# Editing a nanobody against arsenate reductase

The target is arsenate reductase from Limosilactobacillus, possibly just one domain of it: MITIYTSHNSNSSRKAKAWLRKYQLPFIEQNVFTAPLSYTAFKEILARTENGTTDIISTRSKAYRQLKPLLDDDLSLRQLYDLIRDYPGLLRRPLIIDERRLQIGYNVDDIRQFLPRKIRRLELIKALRRSAA

The starting binder is a 120-residue nanobody: QVKLQQSGGGLVQPGGSLRLSCAASESSVRSGLWGWYRQAPGNQRELVATIYSETIKAYADSVKGRFTISRDNAKNTVYLQMNNLEPGDTAVYYCNLGKVRRGKLSSDYWGQGTQVTVSS

Backbone model:
């Protein structure tokens, strides 16, 4: 089951959901401002990152700039979660996750990782036919 | 509108201690991020300490181990305990409250400033 963690009125979140619907991929949407992450969900997201917490923190956000002194300190995982729960603007959005995969933000090529293998093969065959024409 | 009233400060000998206080006019503190800043003549305002909770605090390297930030939610007050003061700590100290709306920091409110002078 795919879960997408979003915020209201995010263009990237809108594009990600439209793509999932286009390919008829079932998903659960969770707005992190109205339904905060659980600690379990936070750990599951981190487990799928390449570089840990730095992958999911939005360094361009106002929340980051104001909280940066606390984030530069050596926080425990629980402490970091407590900050993110109260200040979800710290999170990069959307976060798209399933049992094995995570995508941070919307990228039209990278989101294809969530396609079933069968669908990806059909798209490859179509692309090769266009190139050979 | 939040108003911050500072108290404490003054003249002290090196090695001495002072406690600064900053009280907010609004009753809720749990929605805000508190901080203490200082500004010496000719310098930019710099962060001294900030507090989210009693277990989530940060300090400038120059004051670590000597200064302690704390808060009393019942009194809407943040404190800065300054121990083992040095002449380099001489500055005007400002408290700051960043209020949160809908999970975003929306405003900065500043106290009036409190002079701390450590004799050379």
């Amino acid at each position: 089951m795919i879960t997408i963690y979003t915020s209201h009125n995010s263009n990237s979140s809108r594009k990600a959901k439209a793509w999932l619907r286009k390919y008829q991929l079932p998903f659960i949407e969770q707005n992190v401002f109205t339904a905060p992450l659980s600690y379990t969900a936070f750990k599951e997201i981190l487990a799928r990152t390449e570089n840990g917490t730095t992958d999911i923190i939005s360094t361009r956000s106002k929340a980051y700039r104001q909280l940066k002194p606390l984030l530069d300190d050596d926080l425990s995982l629980r402490q970091l979660y407590d900050l993110i729960r109260d200040y979800p603007g710290l999170l990069r959005r959307p976060l798209i996750i399933d049992e094995r995969r995570l995508q941070i933000g919307y990228n039209v090529d990278d989101i294809r990782q969530f396609l079933p293998r069968k669908i990806r093969r059909l798209e490859l065959i179509k692309a090769l036919r266009r190139s050979a024409a | 509108q939040v108003k911050l009233q500072q108290s404490g400060g003054g003249l002290v000998q090196p090695g001495g201690s002072l406690r600064l206080s900053c009280a907010a006019s609004e009753s809720s503190v749990r929605s805000g991020l508190w901080g203490w800043y200082r500004q010496a003549p000719g310098n930019q305002r710099e962060l001294v300490a900030t507090i989210y909770s009693e277990t989530i605090k940060a300090y400038a390297d120059s004051v670590k181990g000597r200064f302690t930030i704390s808060r009393d939610n019942a009194k809407n007050t943040v404190y800065l305990q300054m121990n083992n003061l040095e002449p380099g700590d001489t500055a005007v100290y400002y408290c700051n409250l960043g209020k949160v709306r809908r999970g975003k920091l929306s405003s900065d409110y500043w106290g009036q400033g409190t002079q701390v002078t450590v004799s050379s």

The site is a largely helical patch of the target, where hydrophobic Leu67, Pro69, Leu70, Leu83 and Tyr87 mix with polar Gln66, Gln79 and Asp86. The nanobody meets it with all three binding loops (CDR1, CDR2 and CDR3) and framework residue Leu47. Numbering runs sequentially along each chain, without an antibody scheme.

Nothing here has been made or tested: structures and outcomes alike are computed. Each round edits the running best, beginning with the starting binder.

## 1. Val100 to Ala

Would changing Val100 to Ala in CDR3 tighten or loosen the grip on the target?

Prediction: Tighten it. This becomes the running best.

Both side chains rest against the target's Tyr87, so a single methyl group is enough to keep the contact. The smaller residue may fit more easily beside the ring, though the contacts alone don't explain the gain.

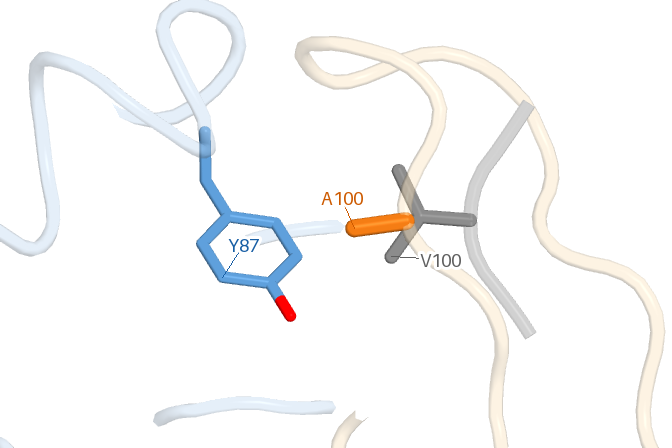
Val100 to Ala beside the target's Tyr87, with the old side chain gray, the new one orange and target residues blue. These views use one predicted model apiece and draw its polar contacts as dashes; the text follows the consensus of the predictions, so the two can differ.

## 2. Arg102 to Trp

Where does a variant with Arg102 to Trp, also in CDR3, stand against the running best?

Prediction: About level. Arginine stays.

In this design, Arg102 only grazes the target's Phe33 and Pro36, and tryptophan finds no lasting contact. A large aromatic ring has little to offer without a surface to lie against.

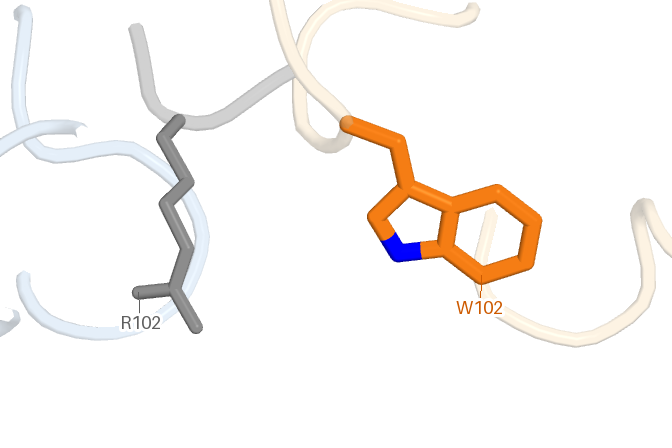
Arg102 to Trp, with the old binder laid onto the new pose and no target residue close enough to draw.

## 3. Arg102 to Leu

We want a binder at least as good as the running best. Does Arg102 to Leu clear that bar?

Prediction: Yes, it roughly matches it, so the running best is unchanged.

Leucine just brushes the target's Phe33, much as arginine does. In this version of the loop, neither the positive charge nor a hydrophobic replacement seems to count for much.

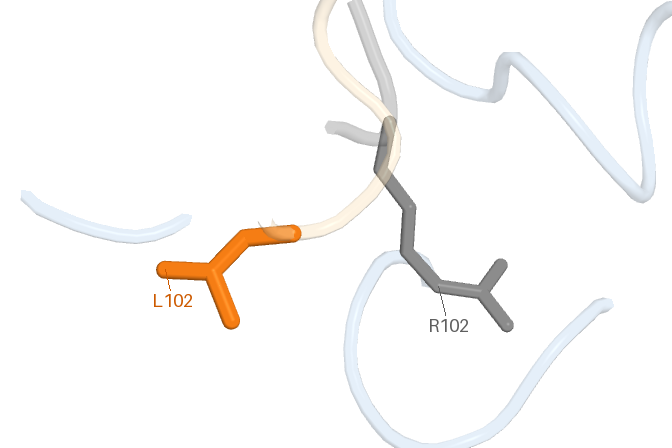
Arg102 to Leu, with the old binder laid onto the new pose and no target residue near enough to show.

## 4. Ile56 to Ser and Arg102 to Glu

Does pairing Ile56 to Ser in CDR2 with Arg102 to Glu in CDR3 gain or lose affinity?

Prediction: It loses affinity. Neither edit is kept.

Ile56 nestles against the target's Leu70, Gln79 and Leu83, while Arg102 is peripheral. The variant has no reliable pose, so its contacts can't be read. Removing isoleucine's hydrophobic bulk is a plausible cause, but this round can't separate that from the charge reversal.

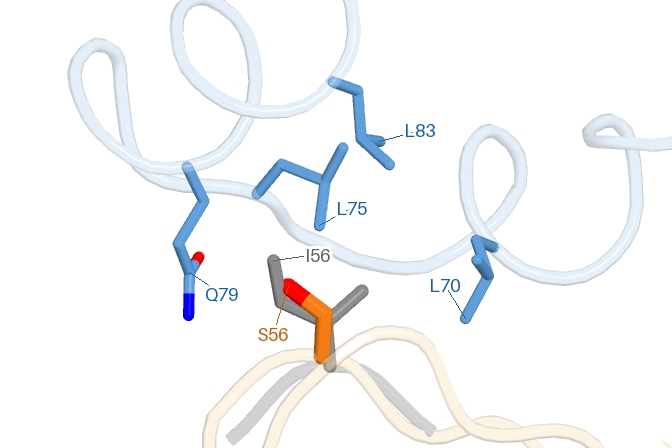
Ile56 to Ser among the target's Leu70, Leu75, Gln79 and Leu83.

## 5. Ile56 to Pro and Gly103 to Val

Would Ile56 to Pro, together with Gly103 to Val in CDR3, strengthen or weaken the hold?

Prediction: Weaken it greatly. Both edits are dropped.

Again the binder can't be placed with confidence. Proline restricts the backbone where isoleucine supplies packing. Valine adds bulk where Gly103 skims the target's Phe33 and the stretch from Asp86 to Gly89. Either could distort its loop, and the blame can't be divided.

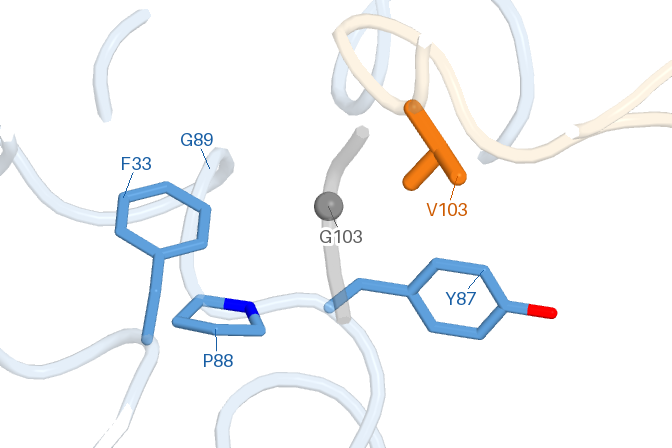
Gly103 to Val near the target's Phe33, Tyr87, Pro88 and Gly89, with the variant laid onto the earlier design's pose.

## 6. Arg101 to Glu

Where does Arg101 to Glu, in CDR3, leave the binder relative to the running best?

Prediction: Ahead. The edit is carried forward.

Neither residue holds a steady contact with the target, so direct interactions don't account for this. The loop is rich in lysine and arginine, and an acidic residue might ease repulsion within it or change its preferred shape.

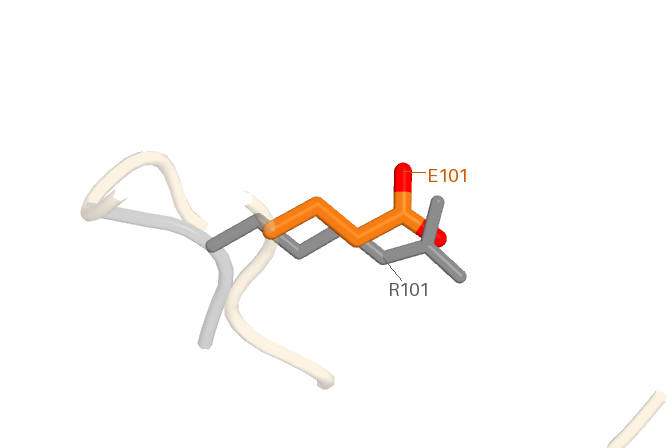
Arg101 to Glu, with no target residue close enough to draw.

## 7. Leu33 to Val and Lys99 to Gln

Does combining Leu33 to Val in CDR1 with Lys99 to Gln in CDR3 at least match the running best?

Prediction: Yes, and surpasses it. Both edits are kept.

Leu33 leans on the target's Leu67. The shorter valine keeps that contact, adds Gln66 and Tyr87, and hydrogen-bonds to Tyr87 through its backbone. Gln99 lightly touches Tyr87, where lysine had no stable partner.

The surrounding contacts shift too. The binder's Gly98 gains a backbone hydrogen bond to Tyr87 as Ser31 loses one. Glu101 replaces Lys104 against the target's Phe33, Ala100 reaches Asp86, and Leu105 leaves Gln66. The loops appear to reseat, and neither edit can claim the credit alone.

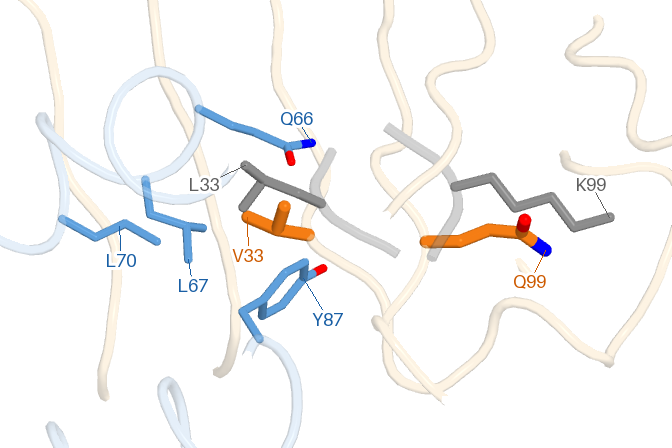
Leu33 to Val and Lys99 to Gln, with the target's Gln66, Leu67, Leu70 and Tyr87.

## 8. Gly32 to Arg

Is affinity gained or lost with Gly32 to Arg in CDR1?

Prediction: Gained. This is the new running best.

Arginine, like glycine, makes only glancing contact with the target's Tyr87. Elsewhere, the binder's Ser31 meets Asp86, Ile56 reaches Leu75, and the Gln99 backbone bonds to Gln66. In exchange, Ala100 and the Glu101 backbone let go of Asp86, and Gly98 loses its bond to Tyr87. The benefit may be indirect, with CDR1 settling differently once its flexible glycine is gone.

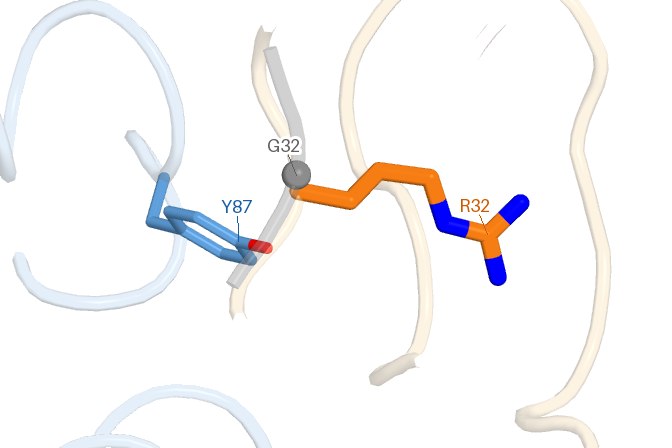
Gly32 to Arg beside the target's Tyr87.

## 9. Tyr52 to Glu

Would Tyr52 to Glu, in CDR2, tighten or loosen the grip?

Prediction: Loosen it severely. Tyrosine stays.

Tyr52 lies against the target's Asp82, Leu83, Asp86 and Tyr87, and hydrogen-bonds to Asp86 and the backbone of Asp82. With glutamate, no dependable pose emerges. The edit removes the ring and brings a negative charge toward the aspartates, and both probably hurt.

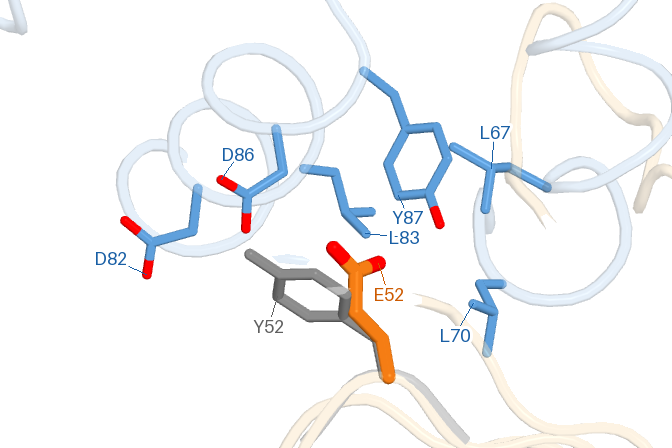
Tyr52 to Glu near the target's Asp82, Leu83, Asp86 and Tyr87, with the variant laid onto the earlier design's pose.

## 10. Ile56 to His

How does Ile56 to His compare with the running best?

Prediction: About level. Isoleucine is retained.

Histidine covers the same target residues, Leu70, Leu75, Gln79 and Leu83, and adds a hydrogen bond to the Leu70 backbone. The binder's Glu101 picks up Pro88, while Ser31 and Arg102 slip off Asp86. A somewhat polar ring can apparently fill this space, though the extra bond brings no net gain.

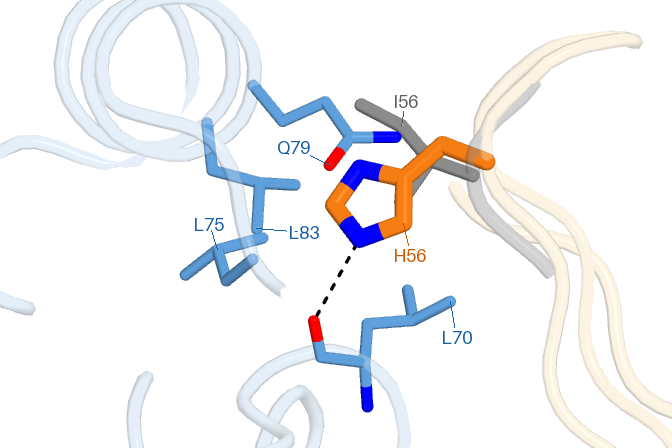
Ile56 to His among the target's Leu70, Leu75, Gln79 and Leu83.

## 11. Ile56 to Ser

Does Ile56 to Ser, on its own, keep up with the running best?

Prediction: No, it falls short and is set aside.

Serine retains only a faint touch on the target's Leu70, leaving Leu75, Gln79 and Leu83 behind. The binder's Ala58 moves against Leu70, and Arg102 loses Pro88. Since histidine is tolerated, the likely problem is too little bulk to cover the leucines. This edit could also have contributed to the loss in round 4.

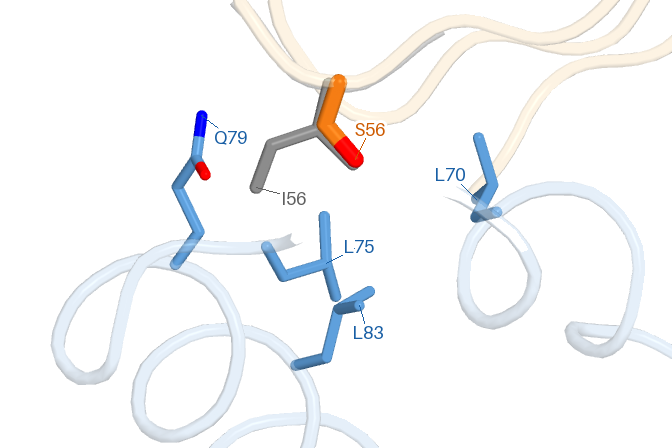
Ile56 to Ser, shown with the target's Leu70, Leu75, Gln79 and Leu83.

## 12. Tyr52 to Asn

Does Tyr52 to Asn raise or lower affinity?

Prediction: It lowers it, and the running best stands.

Asparagine keeps only the packing on the target's Leu83, with none of tyrosine's hydrogen bonds. The binder's Thr55 also loses its backbone bond to Gln79, and Arg102 leaves Asp86. Because a neutral replacement suffers too, charge is unlikely to be the whole story in round 9. Tyrosine's broad ring and long reach both seem to matter.

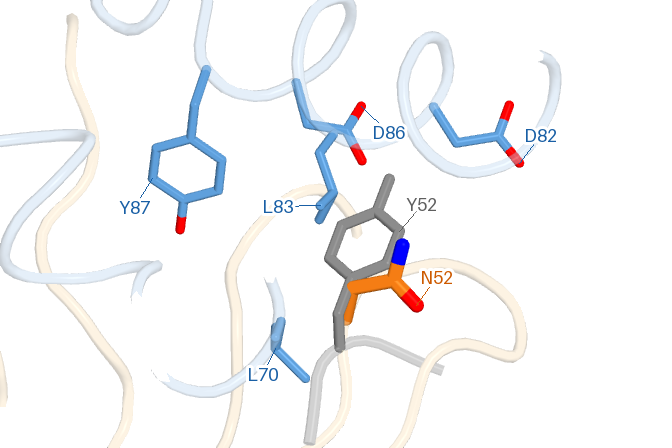
Tyr52 to Asn with the target's Leu70, Asp82, Leu83, Asp86 and Tyr87.

## 13. Gln99 to Leu

Would Gln99 to Leu, in CDR3, firm up or relax the hold?

Prediction: Neither, likely. Glutamine stays.

Gln99 hydrogen-bonds to the target's Gln66 and Tyr87 through its backbone, and leucine preserves both bonds. The binder's Arg102 loses its packing on Asp86 at no evident cost. Glutamine's side-chain amide looks dispensable as long as the main chain stays in place.

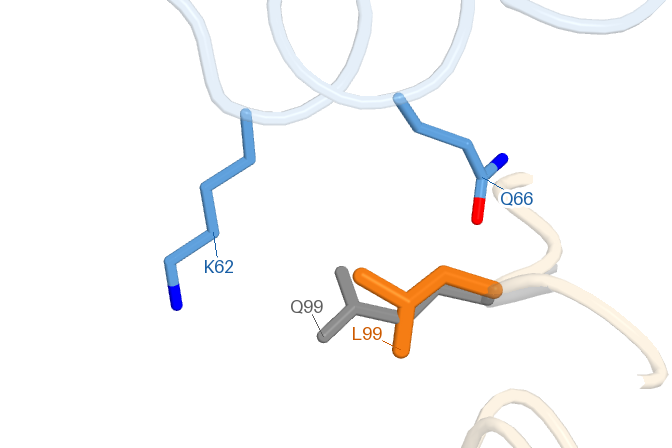
Gln99 to Leu near the target's Lys62 and Gln66.

## 14. Gly98 to Arg

Where does Gly98 to Arg, at the base of CDR3, stand against the running best?

Prediction: Roughly even. The edit is not adopted.

Glycine hardly reaches the target's Gln66, whereas arginine presses against it and makes a backbone bond to Tyr87. The binder's Arg32 also gains a salt bridge with Asp86 and packs against Asp86 and Tyr87. However, Ser31 loses Asp86, Ile56 loses Leu83, and Gln99 loses its bond to Gln66. The gains and losses appear to cancel.

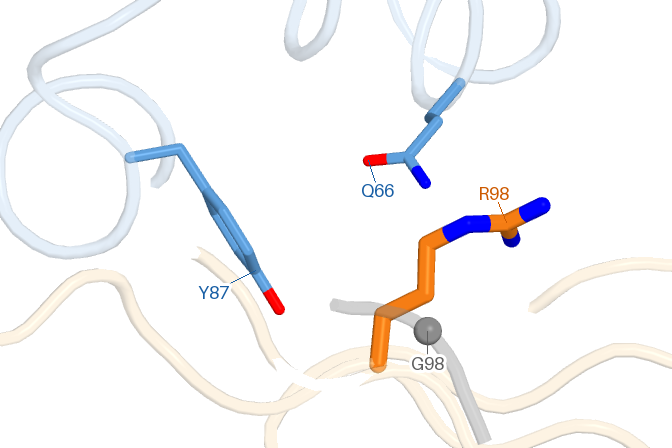
Gly98 to Arg with the target's Gln66 and Tyr87.

## 15. Gln99 to Val

Is a variant with Gln99 to Val at least as good as the running best?

Prediction: No, it falls far short and is discarded.

Valine loses the backbone bonds to the target's Gln66 and Tyr87, and merely brushes the latter. The binder's Gly98 and Asp108 bond to Tyr87 and Gln66 instead. Meanwhile Ile56 leaves Leu83, Glu101 leaves Tyr87, and Arg102 loses its bond to the Phe33 backbone.

Leucine is tolerated here, so hydrophobicity is an unlikely culprit. Valine branches right next to the main chain, which may force the loop into a less suitable shape.

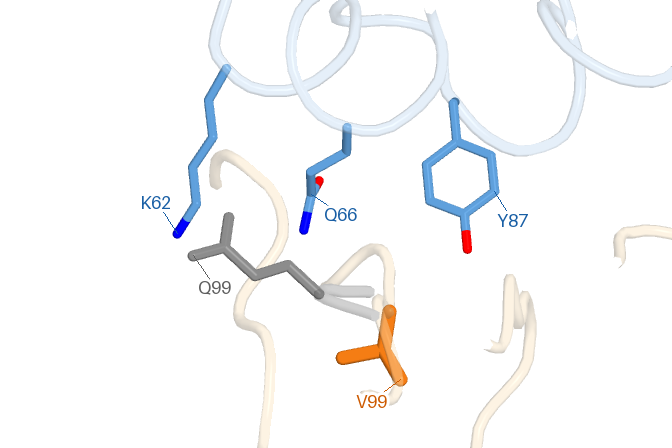
Gln99 to Val with the target's Lys62, Gln66 and Tyr87.

## 16. Arg102 to Gln

Does Arg102 to Gln gain or lose affinity?

Prediction: It loses affinity. Arginine is kept.

In the running best, Arg102 now hydrogen-bonds to the target's backbone at Val32, Phe33 and Arg85, and packs against Phe33, Pro36, Asp86 and Pro88. Glutamine is left grazing Phe33. The binder's Gln99 also loses its bond to Gln66, while Ala58 gains Leu70.

Arginine's long arm and guanidinium group are well suited to reaching backbone carbonyls. It was scarcely engaged in rounds 2 and 3, which probably explains why replacing it cost nothing then.

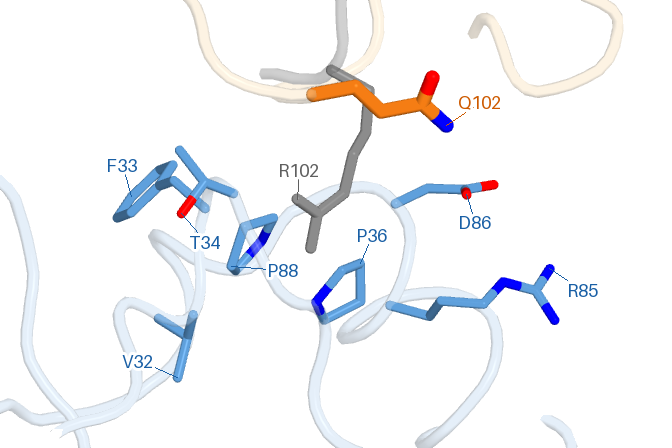
Arg102 to Gln with target residues including Val32, Phe33, Pro36, Arg85, Asp86 and Pro88.

## 17. Thr50 to Gly

Would Thr50 to Gly, in CDR2, tighten or loosen the grip?

Prediction: Loosen it. Threonine stays.

Thr50 sits against the target's Leu70, which glycine can barely reach. Farther off, the binder's Glu101 gains Pro88 and Arg102 loses Asp86. Removing the side chain probably leaves a gap beside the leucine, and may also make the backbone more flexible.

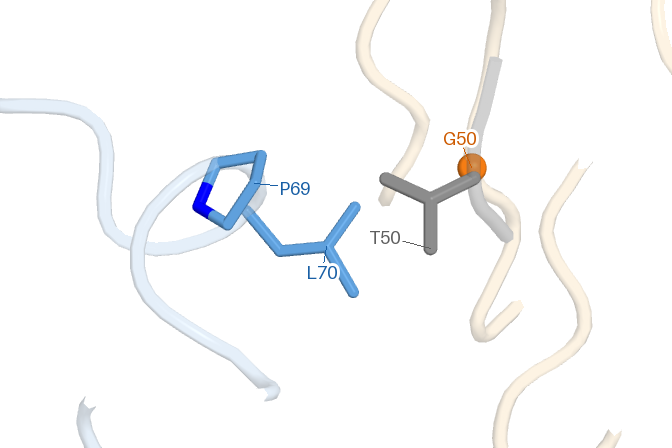
Thr50 to Gly beside the target's Pro69 and Leu70.

## 18. Ser31 to Pro and Val33 to Leu

Where does the CDR1 pair of Ser31 to Pro and Val33 to Leu land relative to the running best?

Prediction: Behind. Neither edit is carried forward.

Proline gives up serine's contact with the target's Asp86. Leucine keeps Leu67 and adds Gln66, but loses valine's packing on Leu70 and Tyr87 and its backbone bond to Tyr87. The binder's Gln99 loses its bond to Gln66. Arg102 gains a salt bridge with Asp86, but loses its packing there and its bond to the Phe33 backbone. This fits a preference for valine at position 33, although the proline could equally be responsible.

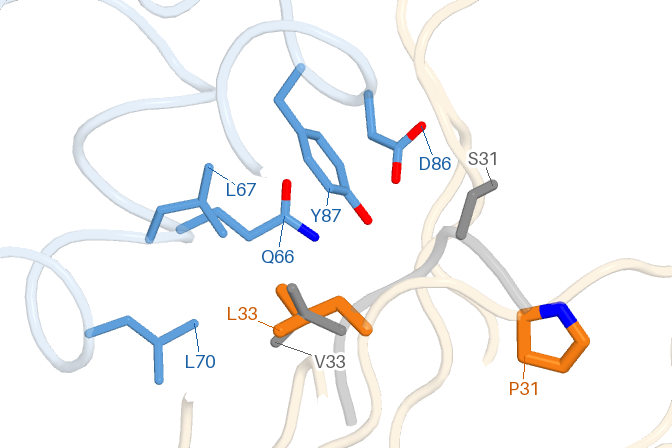
Ser31 to Pro and Val33 to Leu, with the target's Gln66, Leu67, Leu70, Asp86 and Tyr87.

## The best design

The overall best comes from round 8 and carries Gly32 to Arg, Leu33 to Val, Lys99 to Gln, Val100 to Ala and Arg101 to Glu. It is predicted to bind far better than the starting nanobody, with a confidently modelled interface.

Its sequence is: QVKLQQSGGGLVQPGGSLRLSCAASESSVRSRVWGWYRQAPGNQRELVATIYSETIKAYADSVKGRFTISRDNAKNTVYLQMNNLEPGDTAVYYCNLGQAERGKLSSDYWGQGTQVTVSS

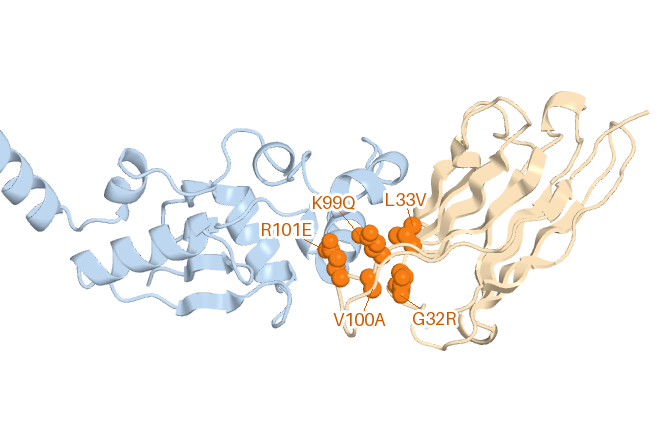
The final complex, with the target pale blue, the binder pale orange and the side chains that differ from the start as orange spheres.

## What this target wants

The predictions favor a CDR2 that covers the target's leucines. Tyrosine at binder position 52 lies against Leu83 and Tyr87 while bonding to Asp82 and Asp86. Position 56 needs enough bulk, from isoleucine or histidine, to span Leu70, Leu75 and Leu83. Thr50 adds packing on Leu70.

Around the target's Gln66 and Tyr87, they favor well-placed backbone hydrogen bonds, with glutamine or leucine at binder position 99. Val33 both packs and bonds here, though it is never tested alone. Once CDR3 is seated, position 102 favors arginine, reaching the target's backbone at Val32, Phe33 and Arg85. The binder's Arg32, Ala100 and Glu101 each improve predicted binding, possibly indirectly.

The predictions argue against glutamate or asparagine at binder position 52, serine at 56, glycine at 50, valine at 99 and glutamine at 102. Both proline variants also fare worse, though each carries a second edit. An added hydrogen bond or salt bridge is no guarantee of a predicted gain when other contacts give way.